The target is a CMP/dCMP-type deaminase domain-containing protein from leotiomyceta.

Target sequence: MSRAQEIATALLSATEHSIVPLTAKQVSQGSKLFGAAILDKASLSTVLAETNNERESPLLHGEINCIQQFFKLPKEGRPETKDCIFFATHEPCSLCLSGITWSGFNEFYYMFTYEDSRDLFAIPYDIDILQSVYQVPSPGDTAETLAAKPLYNRKNKFFTAQSLGQLIDAVEDESAKSELKNELQRVKQLYDQLSATYQEGKQGGTESSSFFK

Starting minibinder sequence: MEEFRKKLKAIKEEAKTAKTTKEQRKLYYDTLQQGHDYRKETEGQGKPDPDLEELFELLAKAKKALDKGDDKKSKKNFDKAIEAGERIIANN

Structure prediction before any mutation:
Amino acid sequence: MSRAQEIATALLSATEHSIVPLTAKQVSQGSKLFGAAILDKASLSTVLAETNNERESPLLHGEINCIQQFFKLPKEGRPETKDCIFFATHEPCSLCLSGITWSGFNEFYYMFTYEDSRDLFAIPYDIDILQSVYQVPSPGDTAETLAAKPLYNRKNKFFTAQSLGQLIDAVEDESAKSELKNELQRVKQLYDQLSATYQEGKQGGTESSSFFK
Amino acid sequence: MEEFRKKLKAIKEEAKTAKTTKEQRKLYYDTLQQGHDYRKETEGQGKPDPDLEELFELLAKAKKALDKGDDKKSKKNFDKAIEAGERIIANN
Repeated sequence: MSRAQEIATALLSATEHSIVPLTAKQVSQGSKLFGAAILDKASLSTVLAETNNERESPLLHGEINCIQQFFKLPKEGRPETKDCIFFATHEPCSLCLSGITWSGFNEFYYMFTYEDSRDLFAIPYDIDILQSVYQVPSPGDTAETLAAKPLYNRKNKFFTAQSLGQLIDAVEDESAKSELKNELQRVKQLYDQLSATYQEGKQGGTESSSFFK
Repeated sequence: MEEFRKKLKAIKEEAKTAKTTKEQRKLYYDTLQQGHDYRKETEGQGKPDPDLEELFELLAKAKKALDKGDDKKSKKNFDKAIEAGERIIANN
């Protein structure tokens, strides 16, 4: 089994068996759908999984909550962040990208992209914030050239980042790749019910702690 | 408490058949997470639980032994950590 195949398998398992149950408990109470996990890089065992906790603070996205809880683990039993893989169910926003960077995680993956969050979950703010706050035009830029630029550097001196789809596409064994693509689709579909529950809560008057609706 | 009891029981059952380093490391992290979750749920409810502190100390010893390849010492300390977890359950 290739390294890409092992990582994809472990992340899909962590999503279905660790993150989704945590999210399901909170989403009917107005929490959003975003979760994260930290894995031991050598063994691919899940060290910790968390979901967003926006009921306590609008800053407690799944990634930030996960990082904070990770550093609350007893230090002697905790792997170093450079020896971990970070995973977010949804591509990390600018807050969470900084959190991942400052925490020293050097490899992360995500399942849903910013476009997925906008188009499937009606949450467009990650793109809006990166474009509005962080995108600085260079001399000669037009609206078209700016729109074509990446929203952040997914490979840089601090980390590498890749979607699960990209990771699976790199699997050379065509049978394994096809099986992983099917599994990815199945795991993504678990979020259909979570999304429905979240949207029902908004319509029923359940208050979300999130500043952006 | 019911989630801690349920999860600790499952971990103990899985430990009976765990043979590989990977399986043992998974059980270590599972137990660590349950200890952390229990502490989080009981934080601010009075004095620290000495059995919970012992659980964490024994887990750290088990992981250190596992990282060095000393499987016998790792299993010994892990089993004692599970016993500390069972005392938490018995006393609450």

All structures and binding effects here are computed estimates that still await testing by experiment.

## Mutant 1: H36M

The starting design serves as the first template, the best design so far. Its His36, on helix 2, hydrogen-bonds to target Gln69 and rests against Lys72 and Leu73. Gain, loss or no change from H36M?

A large predicted loss. The mutant has no reliable bound structure to inspect, but methionine cannot donate a hydrogen bond as histidine does, so losing the link to Gln69 is a plausible cause.

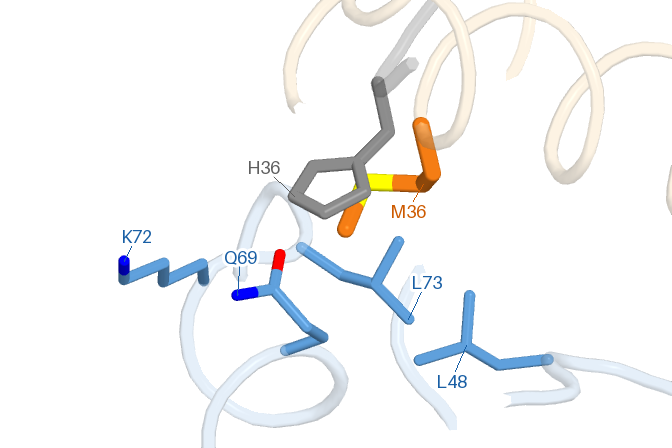
H36M, with the old side chain in gray, the new one in orange and target Leu48, Gln69, Lys72 and Leu73 in blue. Each close-up shows one of several predicted models, with close polar atoms joined by dashes; the text goes by what most predictions agree on, which may be fewer bonds.

## Mutant 2: K63I

Binder Lys63, on helix 3, lies against target Gly77. What's the verdict on K63I?

Unfavourable, with much weaker predicted binding. Ile63 still meets Gly77, and binder Gln33 and His36 pick up contacts. However, binder Tyr28 loses its hydrogen bond to the Gly77 backbone, and Tyr29 loses its bond to target Asp40 and its packing against Pro79. The damage may therefore be indirect.

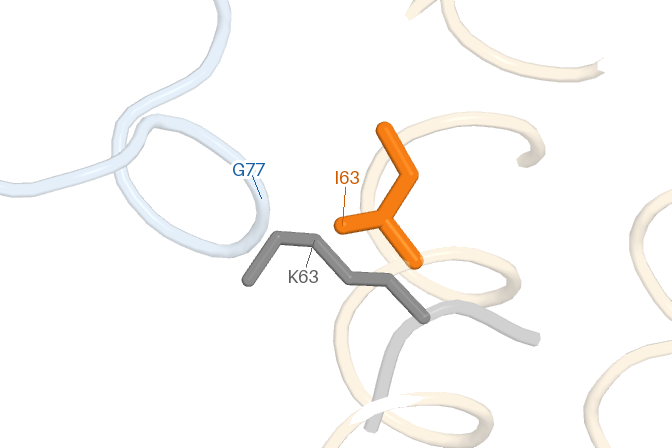
K63I beside target Gly77.

## Mutant 3: Y29K and F56K

Binder Tyr29, on helix 2, hydrogen-bonds to target Asp40 and nestles among Asp40, Ser45, Val47 and Pro79. Phe56, on helix 3, touches target Pro74. Do Y29K and F56K leave binding intact?

No, they are predicted to impair it severely, and no dependable complex emerges. Lysine could in principle pair with Asp40, but it probably cannot fill the space of an aromatic ring. Because the replacements come together, this mutant cannot apportion the blame.

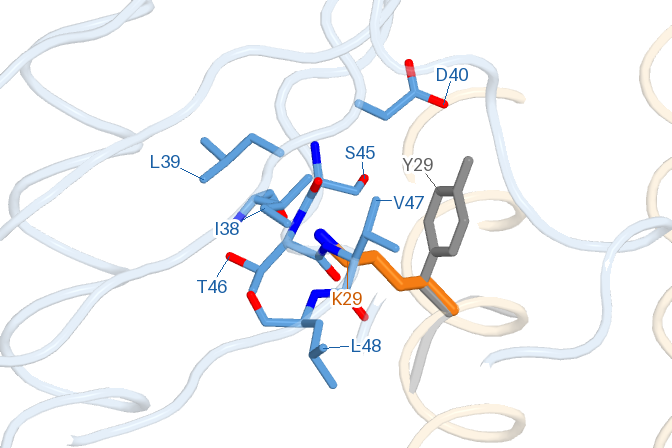
Y29K laid onto the template's pose, near target Asp40, Ser45, Val47 and their neighbours.

## Mutant 4: R25E and A60M

Binder Arg25, on helix 2, contacts target Ser43, while Ala60, on helix 3, only grazes target Glu76. Following R25E and A60M, how does the binder compare with the template?

It is predicted to bind worse. Glu25 hydrogen-bonds to target Ser43 and Ser45 but sits near the negative Asp40, and Met60 reaches target Pro74, Gly77 and Arg78. The binder shifts, gaining some contacts while its Tyr28, Tyr29 and Leu32 lose others. Charge repulsion, added bulk or both could be responsible.

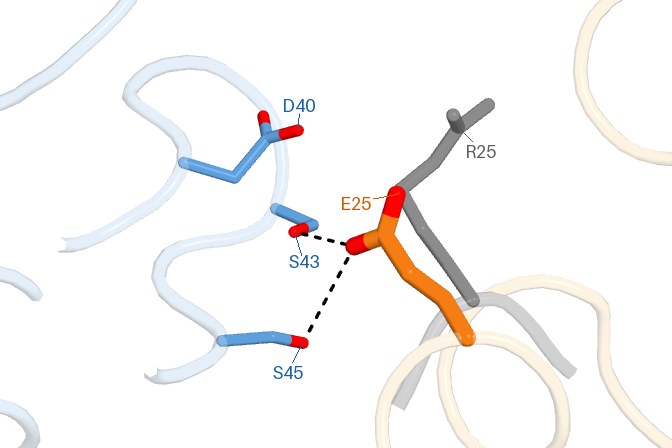
R25E with target Asp40, Ser43 and Ser45.

## Mutant 5: K26N and Y29W

On binder helix 2, Lys26 brushes target Ser45, and Tyr29 bonds to target Asp40 while fitting against Ser45, Val47 and Pro79. Gain, loss or no change from K26N with Y29W?

A large computed loss, leaving the binder's placement uncertain. Tryptophan is aromatic but is larger than tyrosine and lacks its hydroxyl, so it may suit neither the space nor Asp40. A contribution from K26N cannot be excluded.

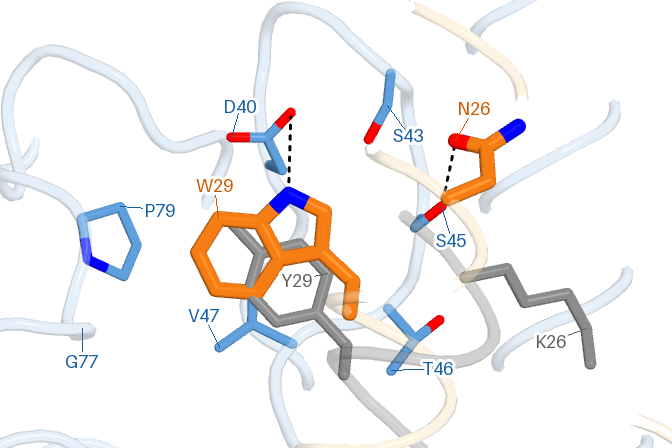
Y29W and K26N amid target residues including Asp40, Ser45, Val47 and Pro79.

## Mutant 6: H36W

Binder His36 bonds to target Gln69 and lies along Lys72 and Leu73. What's the verdict on H36W?

Unfavourable, with weaker predicted binding. Trp36 keeps these contacts and adds target Pro74, but binder Gln33 leaves target Leu48, and binder Arg39 loses its hydrogen bond to the Lys72 backbone. A ring that can donate a hydrogen bond may explain why tryptophan costs less than methionine, while its bulk seems to unsettle nearby contacts.

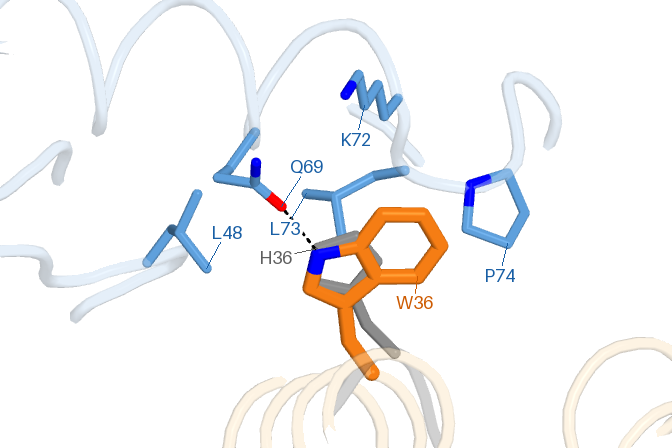
H36W with target Leu48, Gln69, Lys72, Leu73 and Pro74.

## Mutant 7: K40Y

Binder Lys40, on helix 2, forms a salt bridge with Glu50 on a target strand. Does K40Y leave binding intact?

No, modelled binding is greatly impaired, and no bound arrangement can be trusted. Tyrosine is uncharged, so the likeliest explanation is that Glu50 loses its positive partner.

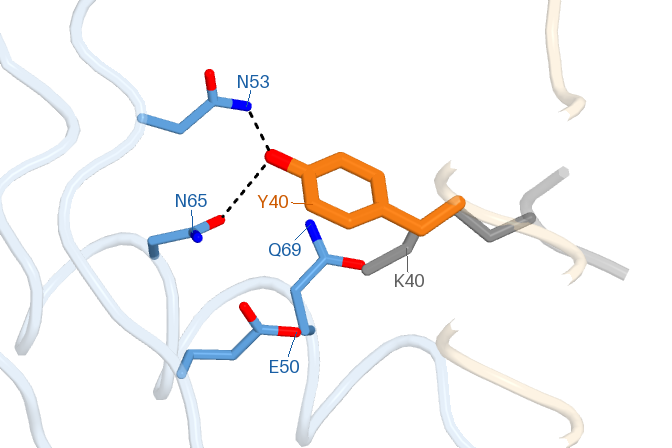
K40Y with target Glu50, Asn53, Asn65 and Gln69.

## Mutant 8: F56E

The ring of binder Phe56 leans on target Pro74. Following F56E, how does the binder compare with the template?

It is expected to bind comparably, and the template keeps Phe56. Glu56 still touches Pro74. Elsewhere, binder His36 gains packing against target Gln69, while Arg39 loses its bond to the target's Lys72 backbone. An aromatic ring appears unnecessary here, which casts suspicion on Y29K in mutant 3, although lysine at 56 could behave differently from glutamate.

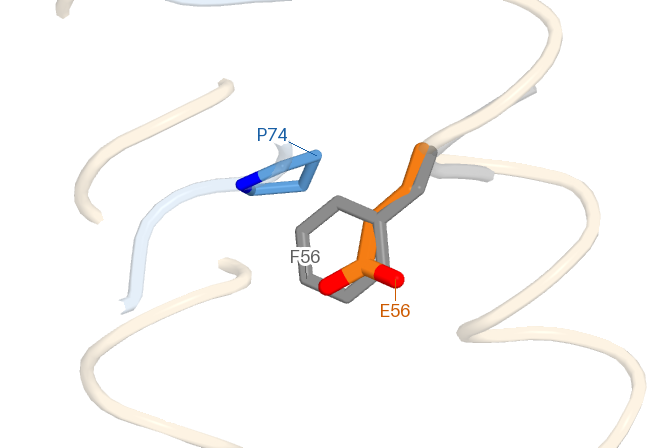
F56E beside target Pro74.

## Mutant 9: L32R

Binder Leu32, on helix 2, sits against Leu73 and Pro74 in a target loop. Gain, loss or no change from L32R?

A large predicted loss, without a credible structure for the complex. Leucine matches these nonpolar partners well. Arginine probably pays both for its length and for bringing a charge onto a greasy surface.

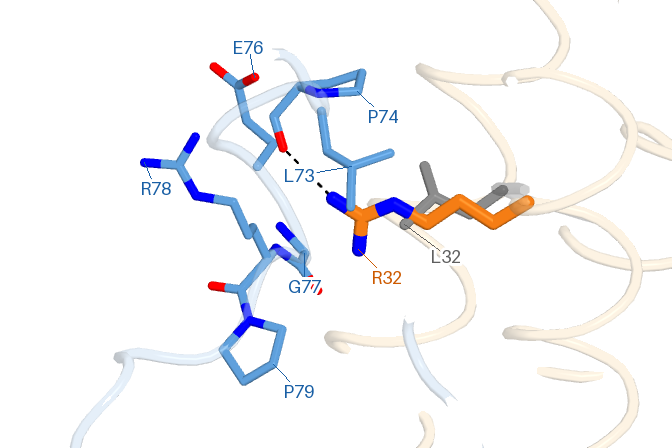
L32R with target Leu73, Pro74 and Glu76 through Pro79.

## Mutant 10: Q33R

Binder Gln33, on helix 2, touches Leu48 on a target strand. What's the verdict on Q33R?

Favourable: predicted binding improves, and this mutant becomes the template. Arg33 keeps the Leu48 contact and adds a hydrogen bond to the backbone of target Thr46. Arginine seems to suit the site because its long stem can lie against leucine while its tip reaches a backbone carbonyl.

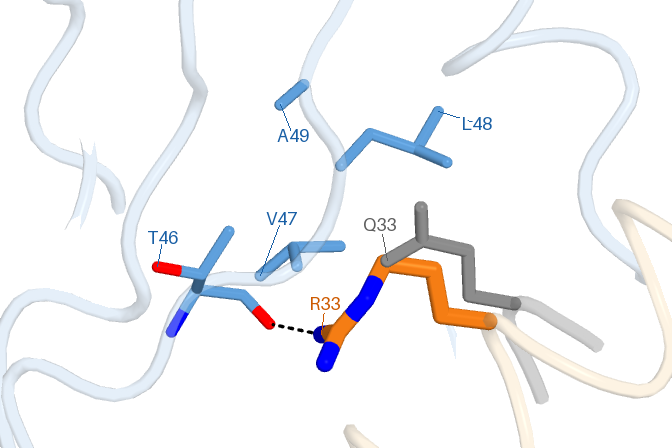
Q33R with target Thr46, Val47, Leu48 and Ala49.

## Mutant 11: T21S and Y28N

On binder helix 2, Thr21 makes no lasting target contact, whereas Tyr28 touches target Gly77 and hydrogen-bonds to its backbone. Do T21S and Y28N leave binding intact?

Yes, and they are predicted to improve it, so both join Q33R in the template. Neither new residue holds a steady contact, but binder Arg33 now meets target Val47, and binder Lys63 meets Arg78 and Pro79. Removing the bulky tyrosine may let these residues settle closer, though neither replacement is tested alone.

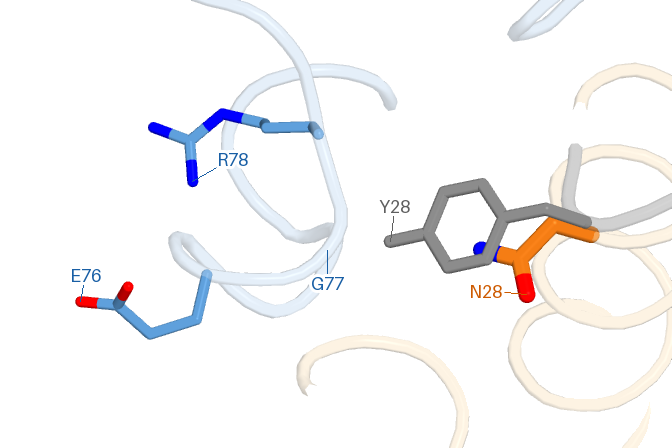
Y28N with target Glu76, Gly77 and Arg78.

## Mutant 12: R25N and R33Y

Binder Arg25 now only skims target Asp40, Ser43 and Ser45. Arg33 bonds to the target's Thr46 backbone and lies over Val47 and Leu48. Following R25N and R33Y, how does the binder compare with the template?

It is predicted to bind far worse. Asn25 touches and hydrogen-bonds to target Ser43. Tyr33 keeps Leu48 and bonds to target Glu50, but gives up Thr46 and Val47. The new hydrogen bonds apparently do not make up for the arginines, and either replacement could contribute.

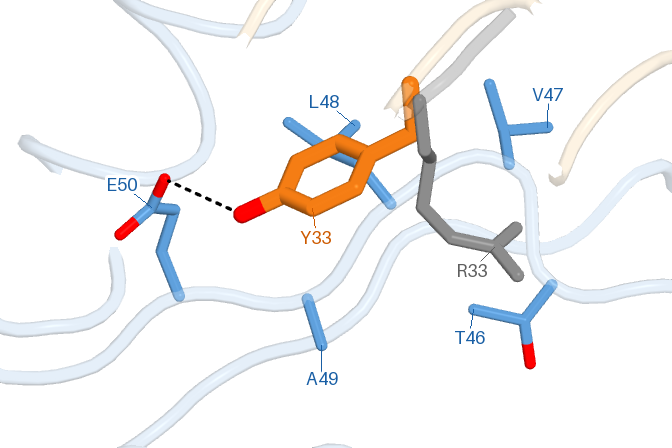
R33Y with the target stretch from Thr46 to Glu50.

## Mutant 13: L32F

In the template, Leu32 contacts target Leu73, Pro74 and Gly77. Gain, loss or no change from L32F?

A large computed loss. Phe32 retains those partners and adds target Arg78, while binder Arg33 slips off target Val47. The contacts hardly explain so steep a drop. Taken with L32R, it suggests that leucine's size and shape matter, and that being nonpolar is not enough.

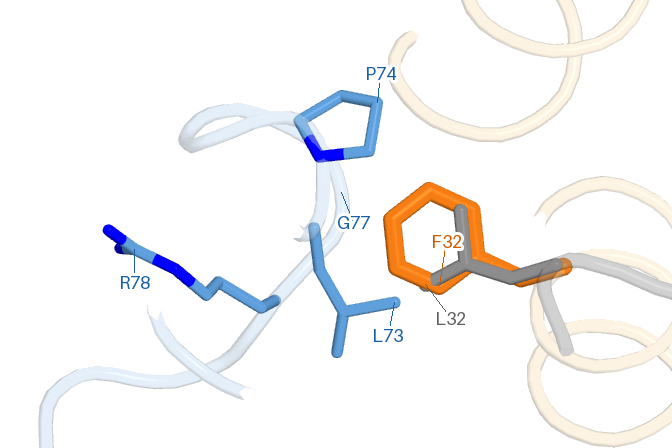
L32F with target Leu73, Pro74, Gly77 and Arg78.

## Mutant 14: Y29T and K63H

Binder Tyr29 bonds to target Asp40 and fits against Ser45, Val47 and Pro79, while Lys63 runs along target Gly77, Arg78 and Pro79. What's the verdict on Y29T with K63H?

Unfavourable, with far weaker predicted binding. Thr29 reaches only Ser45 and Val47, and His63 only Gly77. Binder Arg33 trades target Thr46 and Leu48 for a bond to Ser18, and binder Leu32 leaves target Pro74. The shorter side chains probably cannot span their sites, though their separate effects are unknown.

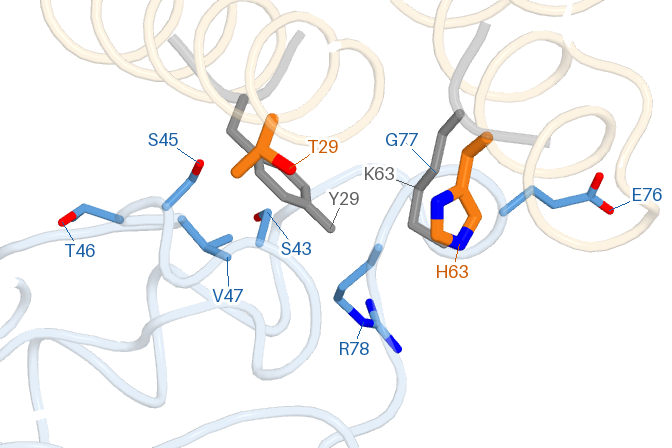
Y29T and K63H near target residues including Ser45, Val47, Gly77 and Arg78.

## Mutant 15: K22L and R33Y

Binder Lys22, on helix 2, touches target Ser43, and Arg33 engages the target's Thr46 backbone, Val47 and Leu48. Do K22L and R33Y leave binding intact?

No, they are expected to weaken it sharply. Leu22 preserves the Ser43 contact, but Tyr33 holds only Leu48. Both mutants containing R33Y lose the Thr46 bond and fare badly, which implicates that replacement without isolating it.

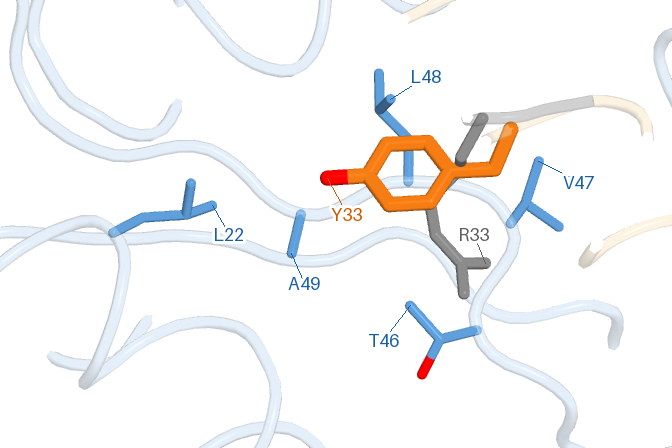
R33Y with target Leu22 and Thr46 through Ala49.

## Mutant 16: Q45S

Binder Gln45 lies in a loop and has no persistent contact with the target. Following Q45S, how does the binder compare with the template?

Its predicted binding is about the same, and the replacement is not carried forward. The new serine finds no steady partner either, which is presumably why the exchange matters so little.

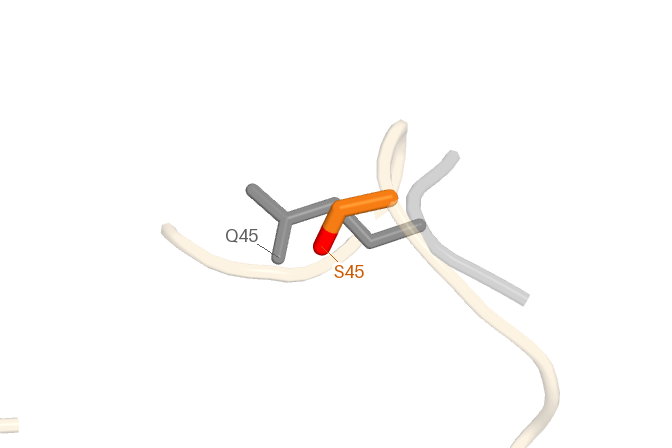
Q45S on the binder, with no target residue near enough to draw.

## Mutant 17: D37Y

Binder Asp37, on helix 2, has no stable target contact in the template, though in the starting design it lies near the similarly charged target Glu50. Gain, loss or no change from D37Y?

A predicted gain, and the replacement is kept. Tyr37 rests on target Leu48 and hydrogen-bonds to the Ala49 backbone, although binder Arg33 loses touch with target Val47. Tyrosine likely helps by offering the strand both a ring for packing and a hydroxyl for bonding.

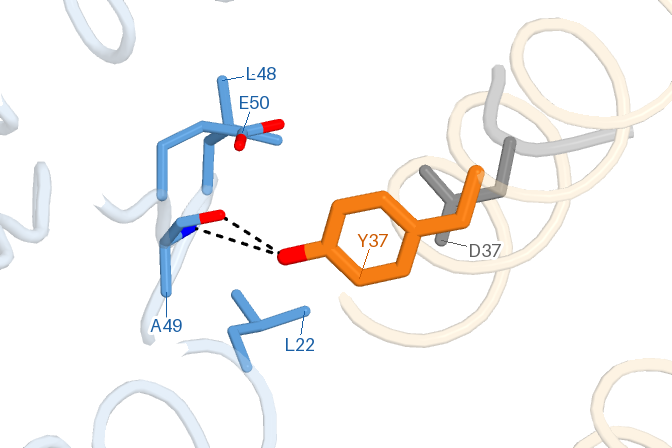
D37Y with target Leu22, Leu48, Ala49 and Glu50.

## The best design and what the target favours

The best design is mutant 17, which carries T21S, Y28N, Q33R and D37Y. It is predicted to bind far better than the start, with a confidently modelled interface.

Final sequence: MEEFRKKLKAIKEEAKTAKTSKEQRKLNYDTLRQGHYYRKETEGQGKPDPDLEELFELLAKAKKALDKGDDKKSKKNFDKAIEAGERIIANN

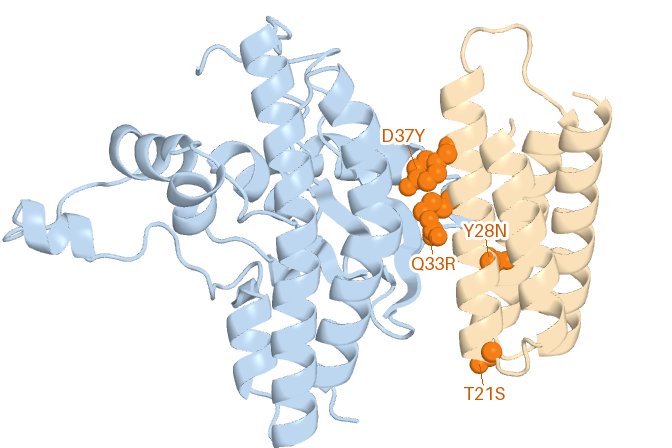
The whole final complex, with the target in pale blue, the binder in pale orange and side chains that differ from the start as orange spheres.

The predictions favour an interface carried mainly by binder helix 2. Facing the target's strand, they prefer side chains that both cover Leu48 and hydrogen-bond to the backbone, as binder Arg33 does with Thr46 and Tyr37 with Ala49. They also favour leucine at 32 against target Leu73 and Pro74, a compact hydrogen-bonding ring at 36 for target Gln69, and a positive charge at 40 for target Glu50. Tyrosine at 29 appears well matched to target Asp40 and its surroundings, though that evidence comes only from paired replacements.

On binder helix 3, lysine is preferred at 63, alongside target Gly77 to Pro79. Binder position 56 tolerates glutamate, loop position 45 tolerates serine, and position 28 can do without its tyrosine, at least together with T21S.

The predictions argue against larger side chains at binder positions 32 and 36, methionine at 36, tyrosine at 40 and isoleucine at 63. Less directly, they disfavour replacing Tyr29, putting tyrosine at 33, and combining an acid at 25 with extra bulk at 60.